Scientist: The target is a MafI family immunity protein from Gammaproteobacteria. Its site is mostly helical, mixing acidic, aromatic and aliphatic side chains.

The target sequence is: MATVAGTKLKSLGETFNDRVSAEELNYALSYIDFGEEPLALEMLCDHICEHEIIITKNEYESICKLNSSLNNPLDKNVINHLKSLISS

The starting binder, a nanobody numbered sequentially along its chain, is: QVQLQESGGGLVQPGGSLRLSCAASGFEEELLYEYWVRQAPEKGLEWVSTIKIRSGKPYYKDSVKGRFTVSRDNAKNTLYLQMNSLKPEDAAQYYCAASSYEDRDLLAYRGQGTQVTVSS

How do they meet?

Colleague: Every structure and effect on binding here comes from computation, not experiment. The binder's framework W47 rests against target Y31, F34, E36 and L39, while its K52, K57 and K61 form salt bridges with target E50, D46 and E36, respectively.

Scientist: Call the best design so far the parent. Is the L32A/R104L variant predicted to improve on it?

Colleague: Yes, and it becomes the parent. In CDR3, L104 meets target E23 and E24, where arginine had no stable contact. In CDR1, position 32 releases target E23, and Y35 loses its packing against target Y27. Leucine may suit the glutamates' carbon stems, though neither substitution is tested alone.

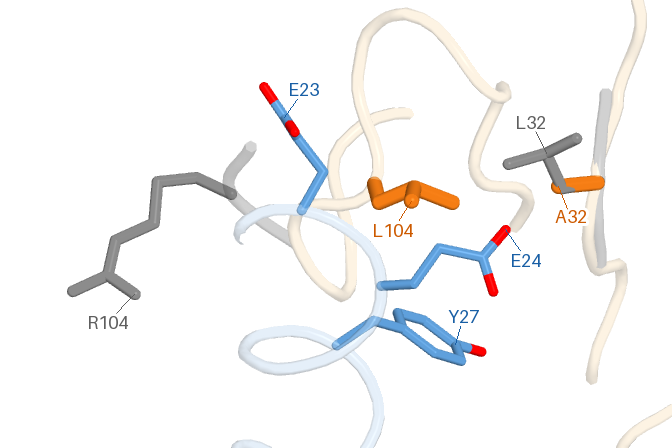
R104L/L32A near target E23, E24 and Y27, with the old binder laid onto the new pose, old side chains gray, new ones orange and target residues blue. Throughout, dashed lines are the polar contacts of just the one model drawn; some don't hold up in repeat predictions, and the text doesn't count them.

Scientist: Would you keep Y59F or drop it?

Colleague: Drop it; predicted binding suffers. Y59 in CDR2 lies against target L39, E42 and M43 and hydrogen-bonds to D46. The variant cannot be placed reliably, plausibly because phenylalanine lacks the hydroxyl for that bond.

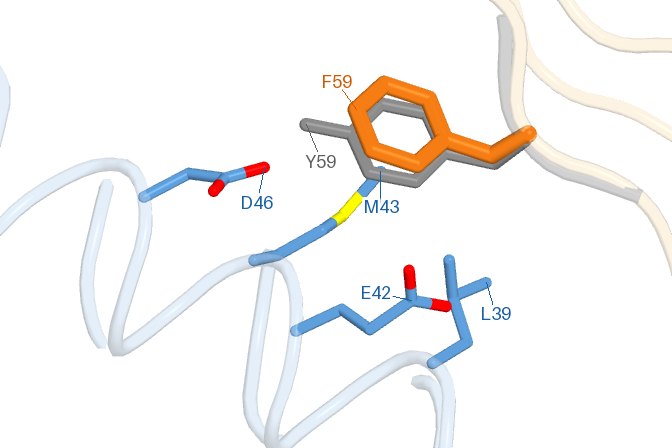
Y59F laid onto the parent's pose, with target L39, E42, M43 and D46.

Scientist: Would Y59R count as affinity-maturing?

Colleague: No, predicted affinity erodes sharply, and no dependable pose emerges. Arginine could in principle pair with target E42 or D46, but charge seems a poor replacement for a ring covering L39 and M43.

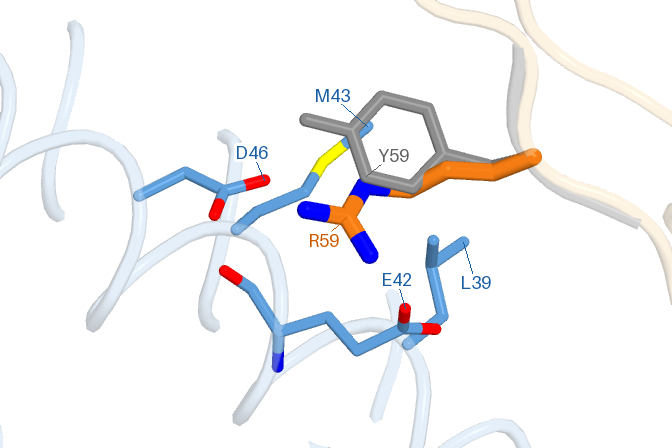
Y59R laid onto the parent's pose, with target L39, E42, M43 and D46.

Scientist: If we introduce S99G/Y101F, should the binder improve?

Colleague: No, expect a steep decline. These CDR3 residues only graze the target, S99 at Y27 and Y101 at E24, so contacts hardly explain why the pose becomes uncertain. Glycine might loosen the loop.

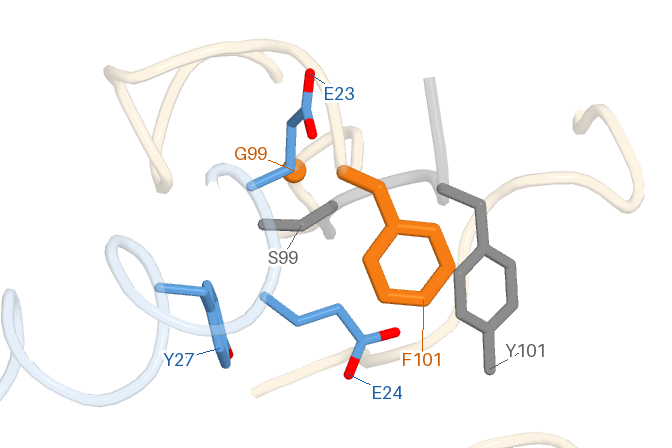
Y101F/S99G laid onto the parent's pose, with target E23, E24 and Y27.

Scientist: Does Y35D/S99F/L107Y cost us anything?

Colleague: Yes, a great deal of predicted binding. In the parent, CDR1's Y35 brushes target Y27 and Y31, while CDR3's S99 brushes Y27 and L107 presses on F34. The variant has no clear placement; a carboxylate and bulkier side chains may fit this aromatic patch poorly.

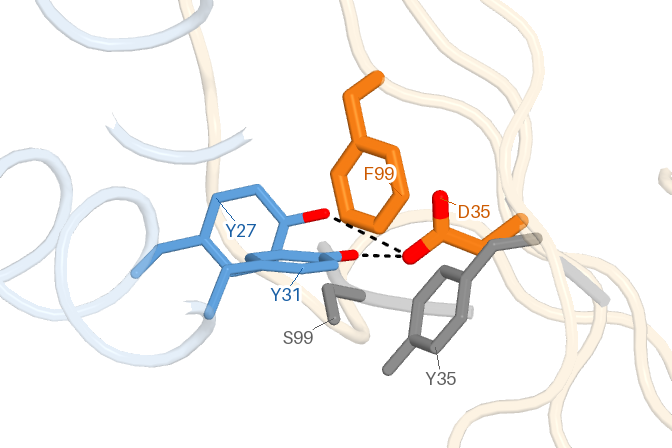
Y35D and S99F beside target Y27 and Y31.

Scientist: Should E34M/K52R go into the affinity-maturation round?

Colleague: Yes; it boosts modelled binding and is carried forward. In CDR2, R52 keeps lysine's salt bridge to target E50, adding contact with D46 and a hydrogen bond to the M43 backbone. Its broad guanidinium group probably helps by reaching several partners. CDR1 position 34 has no lasting target contact either way, but could contribute indirectly.

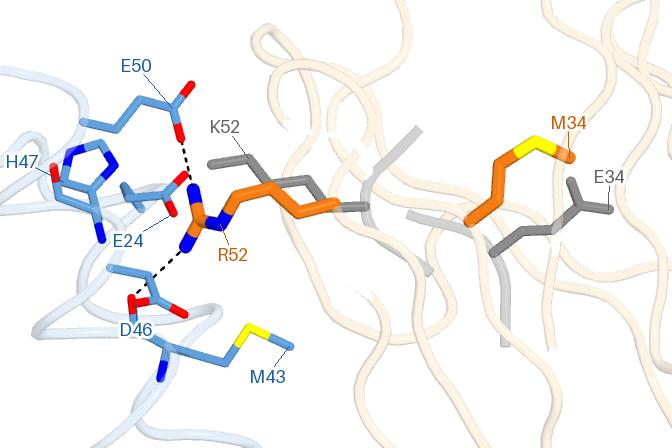
K52R/E34M with target E24, M43, D46, H47 and E50.

Scientist: Is I53L predicted to improve on the parent?

Colleague: No, they are roughly equal, so I53 stays. Neither of these similar side chains engages the target from this CDR2 position.

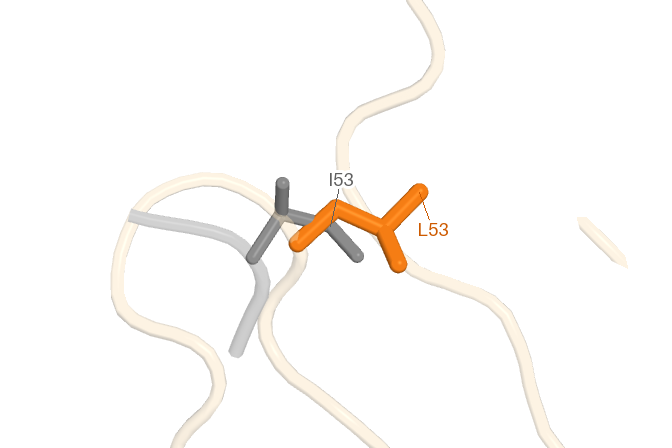
I53L, with no target residue close enough to draw.

Scientist: Keep or drop R54H/Y59Q/L104Y?

Colleague: Drop it; predicted binding suffers badly, with no trustworthy pose. It replaces three contact residues: CDR2's R54, salt-bridged to target E50; Y59, on target L39, M43 and D46; and L104, on target E23 and E24. Losing the charge, the ring or leucine's fit could each matter.

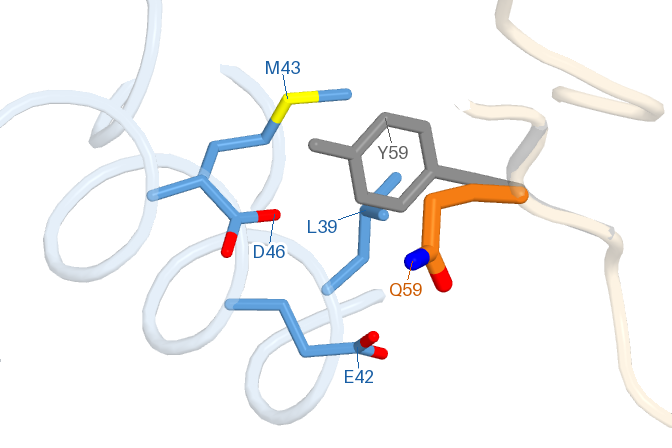
Y59Q laid onto the parent's pose, with target L39, E42, M43 and D46.

Scientist: Would Y101E be an affinity-maturing substitution?

Colleague: Yes, computed affinity rises, and E101 joins the parent. The CDR3 tyrosine only skims target E24 and E50, and glutamate makes no persistent contact. The contacts don't explain this gain.

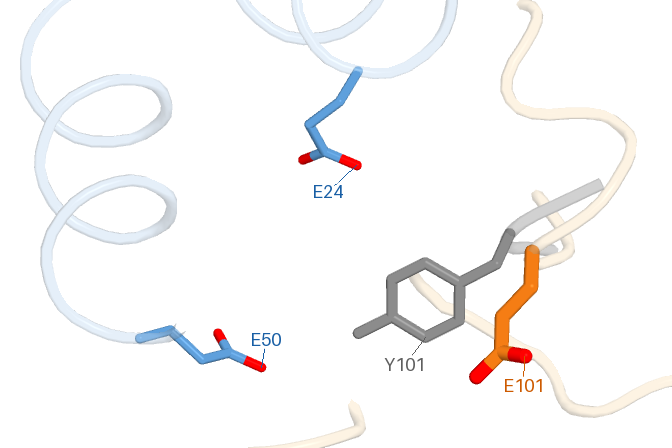
Y101E with target E24 and E50.

Scientist: Should we expect improvement from R52T/L104Y?

Colleague: No, expect a large decline, with the pose unresolved. Threonine is neutral and probably too short to reproduce R52's contacts with target M43, D46 and E50. Tyrosine may also crowd L104's place against target E23 and E24.

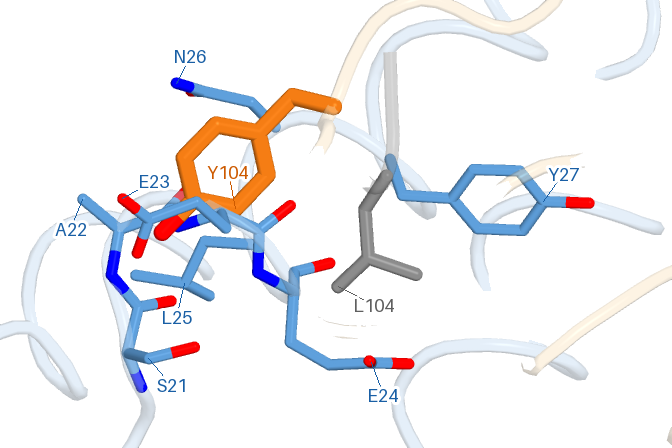
L104Y laid onto the parent's pose, with target residues S21 through Y27.

Scientist: Is there any binding cost to Y33R/K57N?

Colleague: Yes, a heavy predicted loss. CDR1's Y33 hydrogen-bonds to target E24 and leans on E24 and Y27, while CDR2's K57 pairs with target D46. The variant docks unconvincingly, perhaps because it gives up both an aromatic ring and a salt bridge.

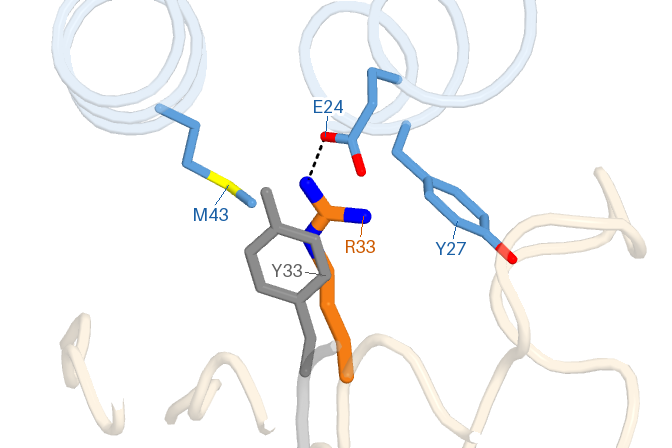
Y33R with target E24, Y27 and M43.

Scientist: Does T50R/L106H belong in the maturation round?

Colleague: No; it severely undermines modelled binding and leaves the pose in doubt. CDR2's T50 hydrogen-bonds to target Y31 and touches M43, while CDR3's L106 nestles among target Y27, S30, Y31 and F34. Arginine may be too large for the first spot, and histidine too polar for the second.

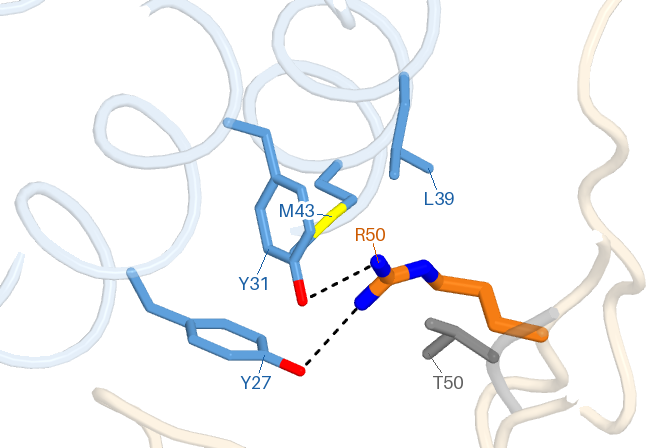
T50R with target Y27, Y31, L39 and M43.

Scientist: Is L104H/L106T predicted to beat the parent?

Colleague: No, it is a big step backward. Where L104 covers target E23 and E24, histidine just grazes E23. Threonine at 106 retains target Y27 but loses S30, Y31 and F34. Although binder Y35 gains contact with Y27, the polar replacements apparently cannot match the leucines' packing.

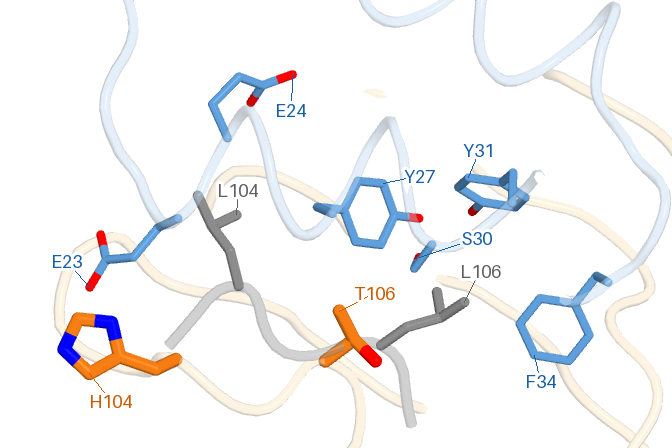
L106T/L104H with target E23, E24, Y27, S30, Y31 and F34.

Scientist: Would you keep E29D/D103N/D105N or drop it?

Colleague: Keep it as the parent; predicted binding improves. Position 29 in CDR1 and positions 103 and 105 in CDR3 hold no stable target contact before or after. Contacts offer no explanation, but removing two negative charges may ease repulsion from this acidic site.

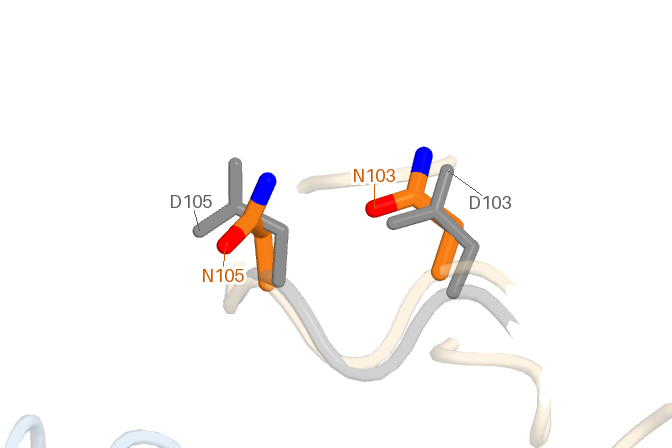
D105N and D103N, with no target residue close enough to draw.

Scientist: Would T50I/R52Q mature affinity?

Colleague: No, predicted affinity falls steeply, without a reliable pose. Isoleucine lacks T50's hydroxyl for bonding to target Y31, and glutamine cannot form R52's salt bridge to target E50. Either CDR2 loss could be responsible.

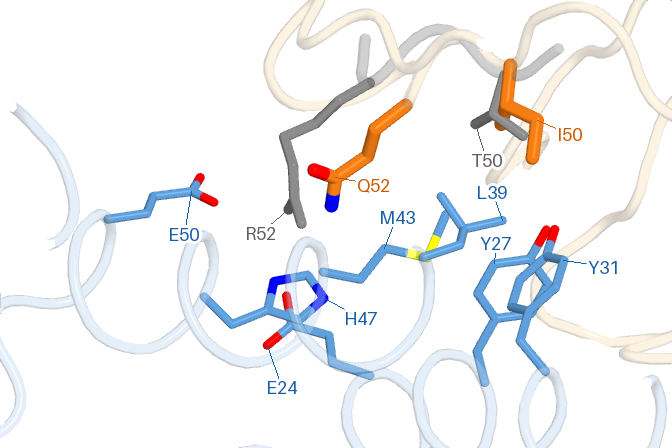
T50I/R52Q with target E24, Y27, Y31, L39, M43, H47 and E50.

Scientist: If we introduce E30S/P58I, should binding improve?

Colleague: Yes, improvement is expected, and both are carried forward. Neither position, in CDR1 and CDR2 respectively, steadily touches the target before or after. Elsewhere, binder Y35 gains a hydrogen bond and packing with target Y27, which L104 now also reaches. The loops may settle differently, and shedding another negative charge may help.

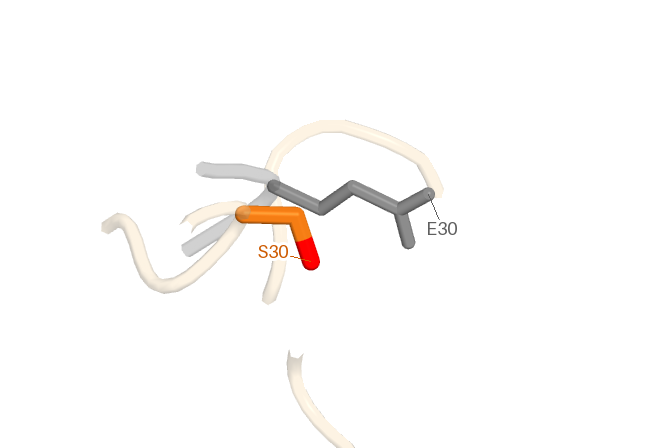
E30S, with no target residue close enough to draw.

Scientist: Does R54M/Y59H cost us any binding?

Colleague: Yes, predicted binding drops, so the parent stays. M54 touches target E50 and H51 but loses arginine's salt bridge and hydrogen bond to them. H59 hydrogen-bonds to target E42 and D46 and still meets L39, but lacks tyrosine's packing against M43 and D46. Binder T50 also releases target M43, and L104 releases Y27. New contacts from binder R52 to target M43 and binder S55 to target E50 seem not to compensate.

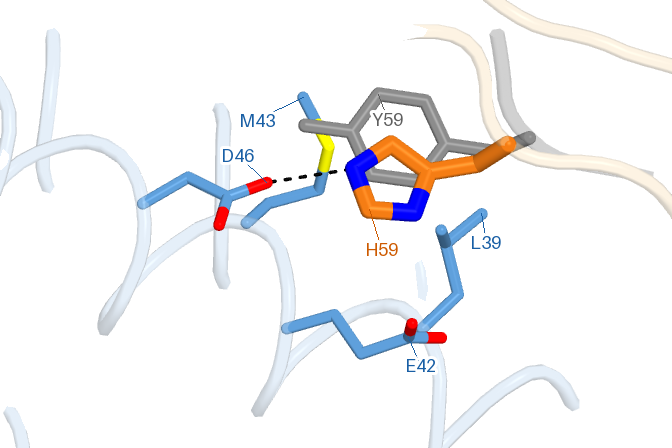
Y59H with target L39, E42, M43 and D46.

Scientist: Which design is best overall?

Colleague: The one carrying E29D/E30S/L32A/E34M/K52R/P58I/Y101E/D103N/R104L/D105N, which has a confidently modelled interface and is predicted to bind far better than the start.

Its sequence is: QVQLQESGGGLVQPGGSLRLSCAASGFEDSLAYMYWVRQAPEKGLEWVSTIRIRSGKIYYKDSVKGRFTVSRDNAKNTLYLQMNSLKPEDAAQYYCAASSEENLNLLAYRGQGTQVTVSS

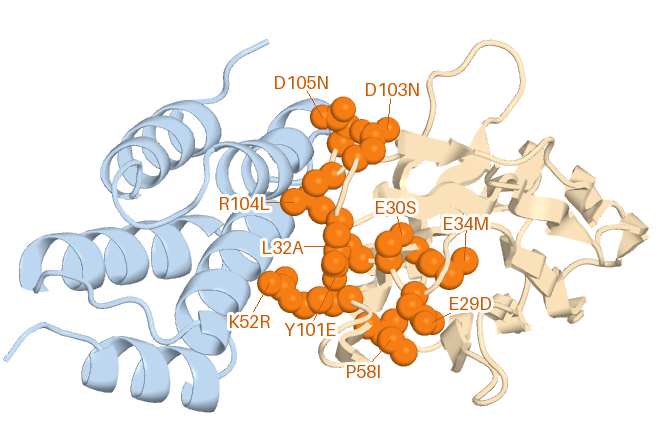
The final complex, with the target pale blue, the binder pale orange and side chains that differ from the start as orange spheres.

Scientist: So what does this target want from a binder?

Colleague: The predictions favor nonpolar and aromatic cover for target Y27, Y31 and F34, supplied by binder Y33, Y35, L45, W47, L106 and L107, with L104 extending to target E23 and E24. They favor a small hydroxyl-bearing residue at binder position 50 and tyrosine at 59, whose ring covers target L39 and M43 while it hydrogen-bonds to D46. Positive charges suit places with a partner: binder R52 and R54 at target E50, K57 at D46, and K61 at E36.

Trimming negative charge from noncontacting loop positions may help, though Y101E shows this is no rule. The predictions argue against replacing Y59, even with phenylalanine. Less certainly, since these substitutions come in combinations, they disfavor enlarging T50, neutralizing the CDR2 salt bridges, and exchanging the CDR3 leucines for polar or bulkier side chains.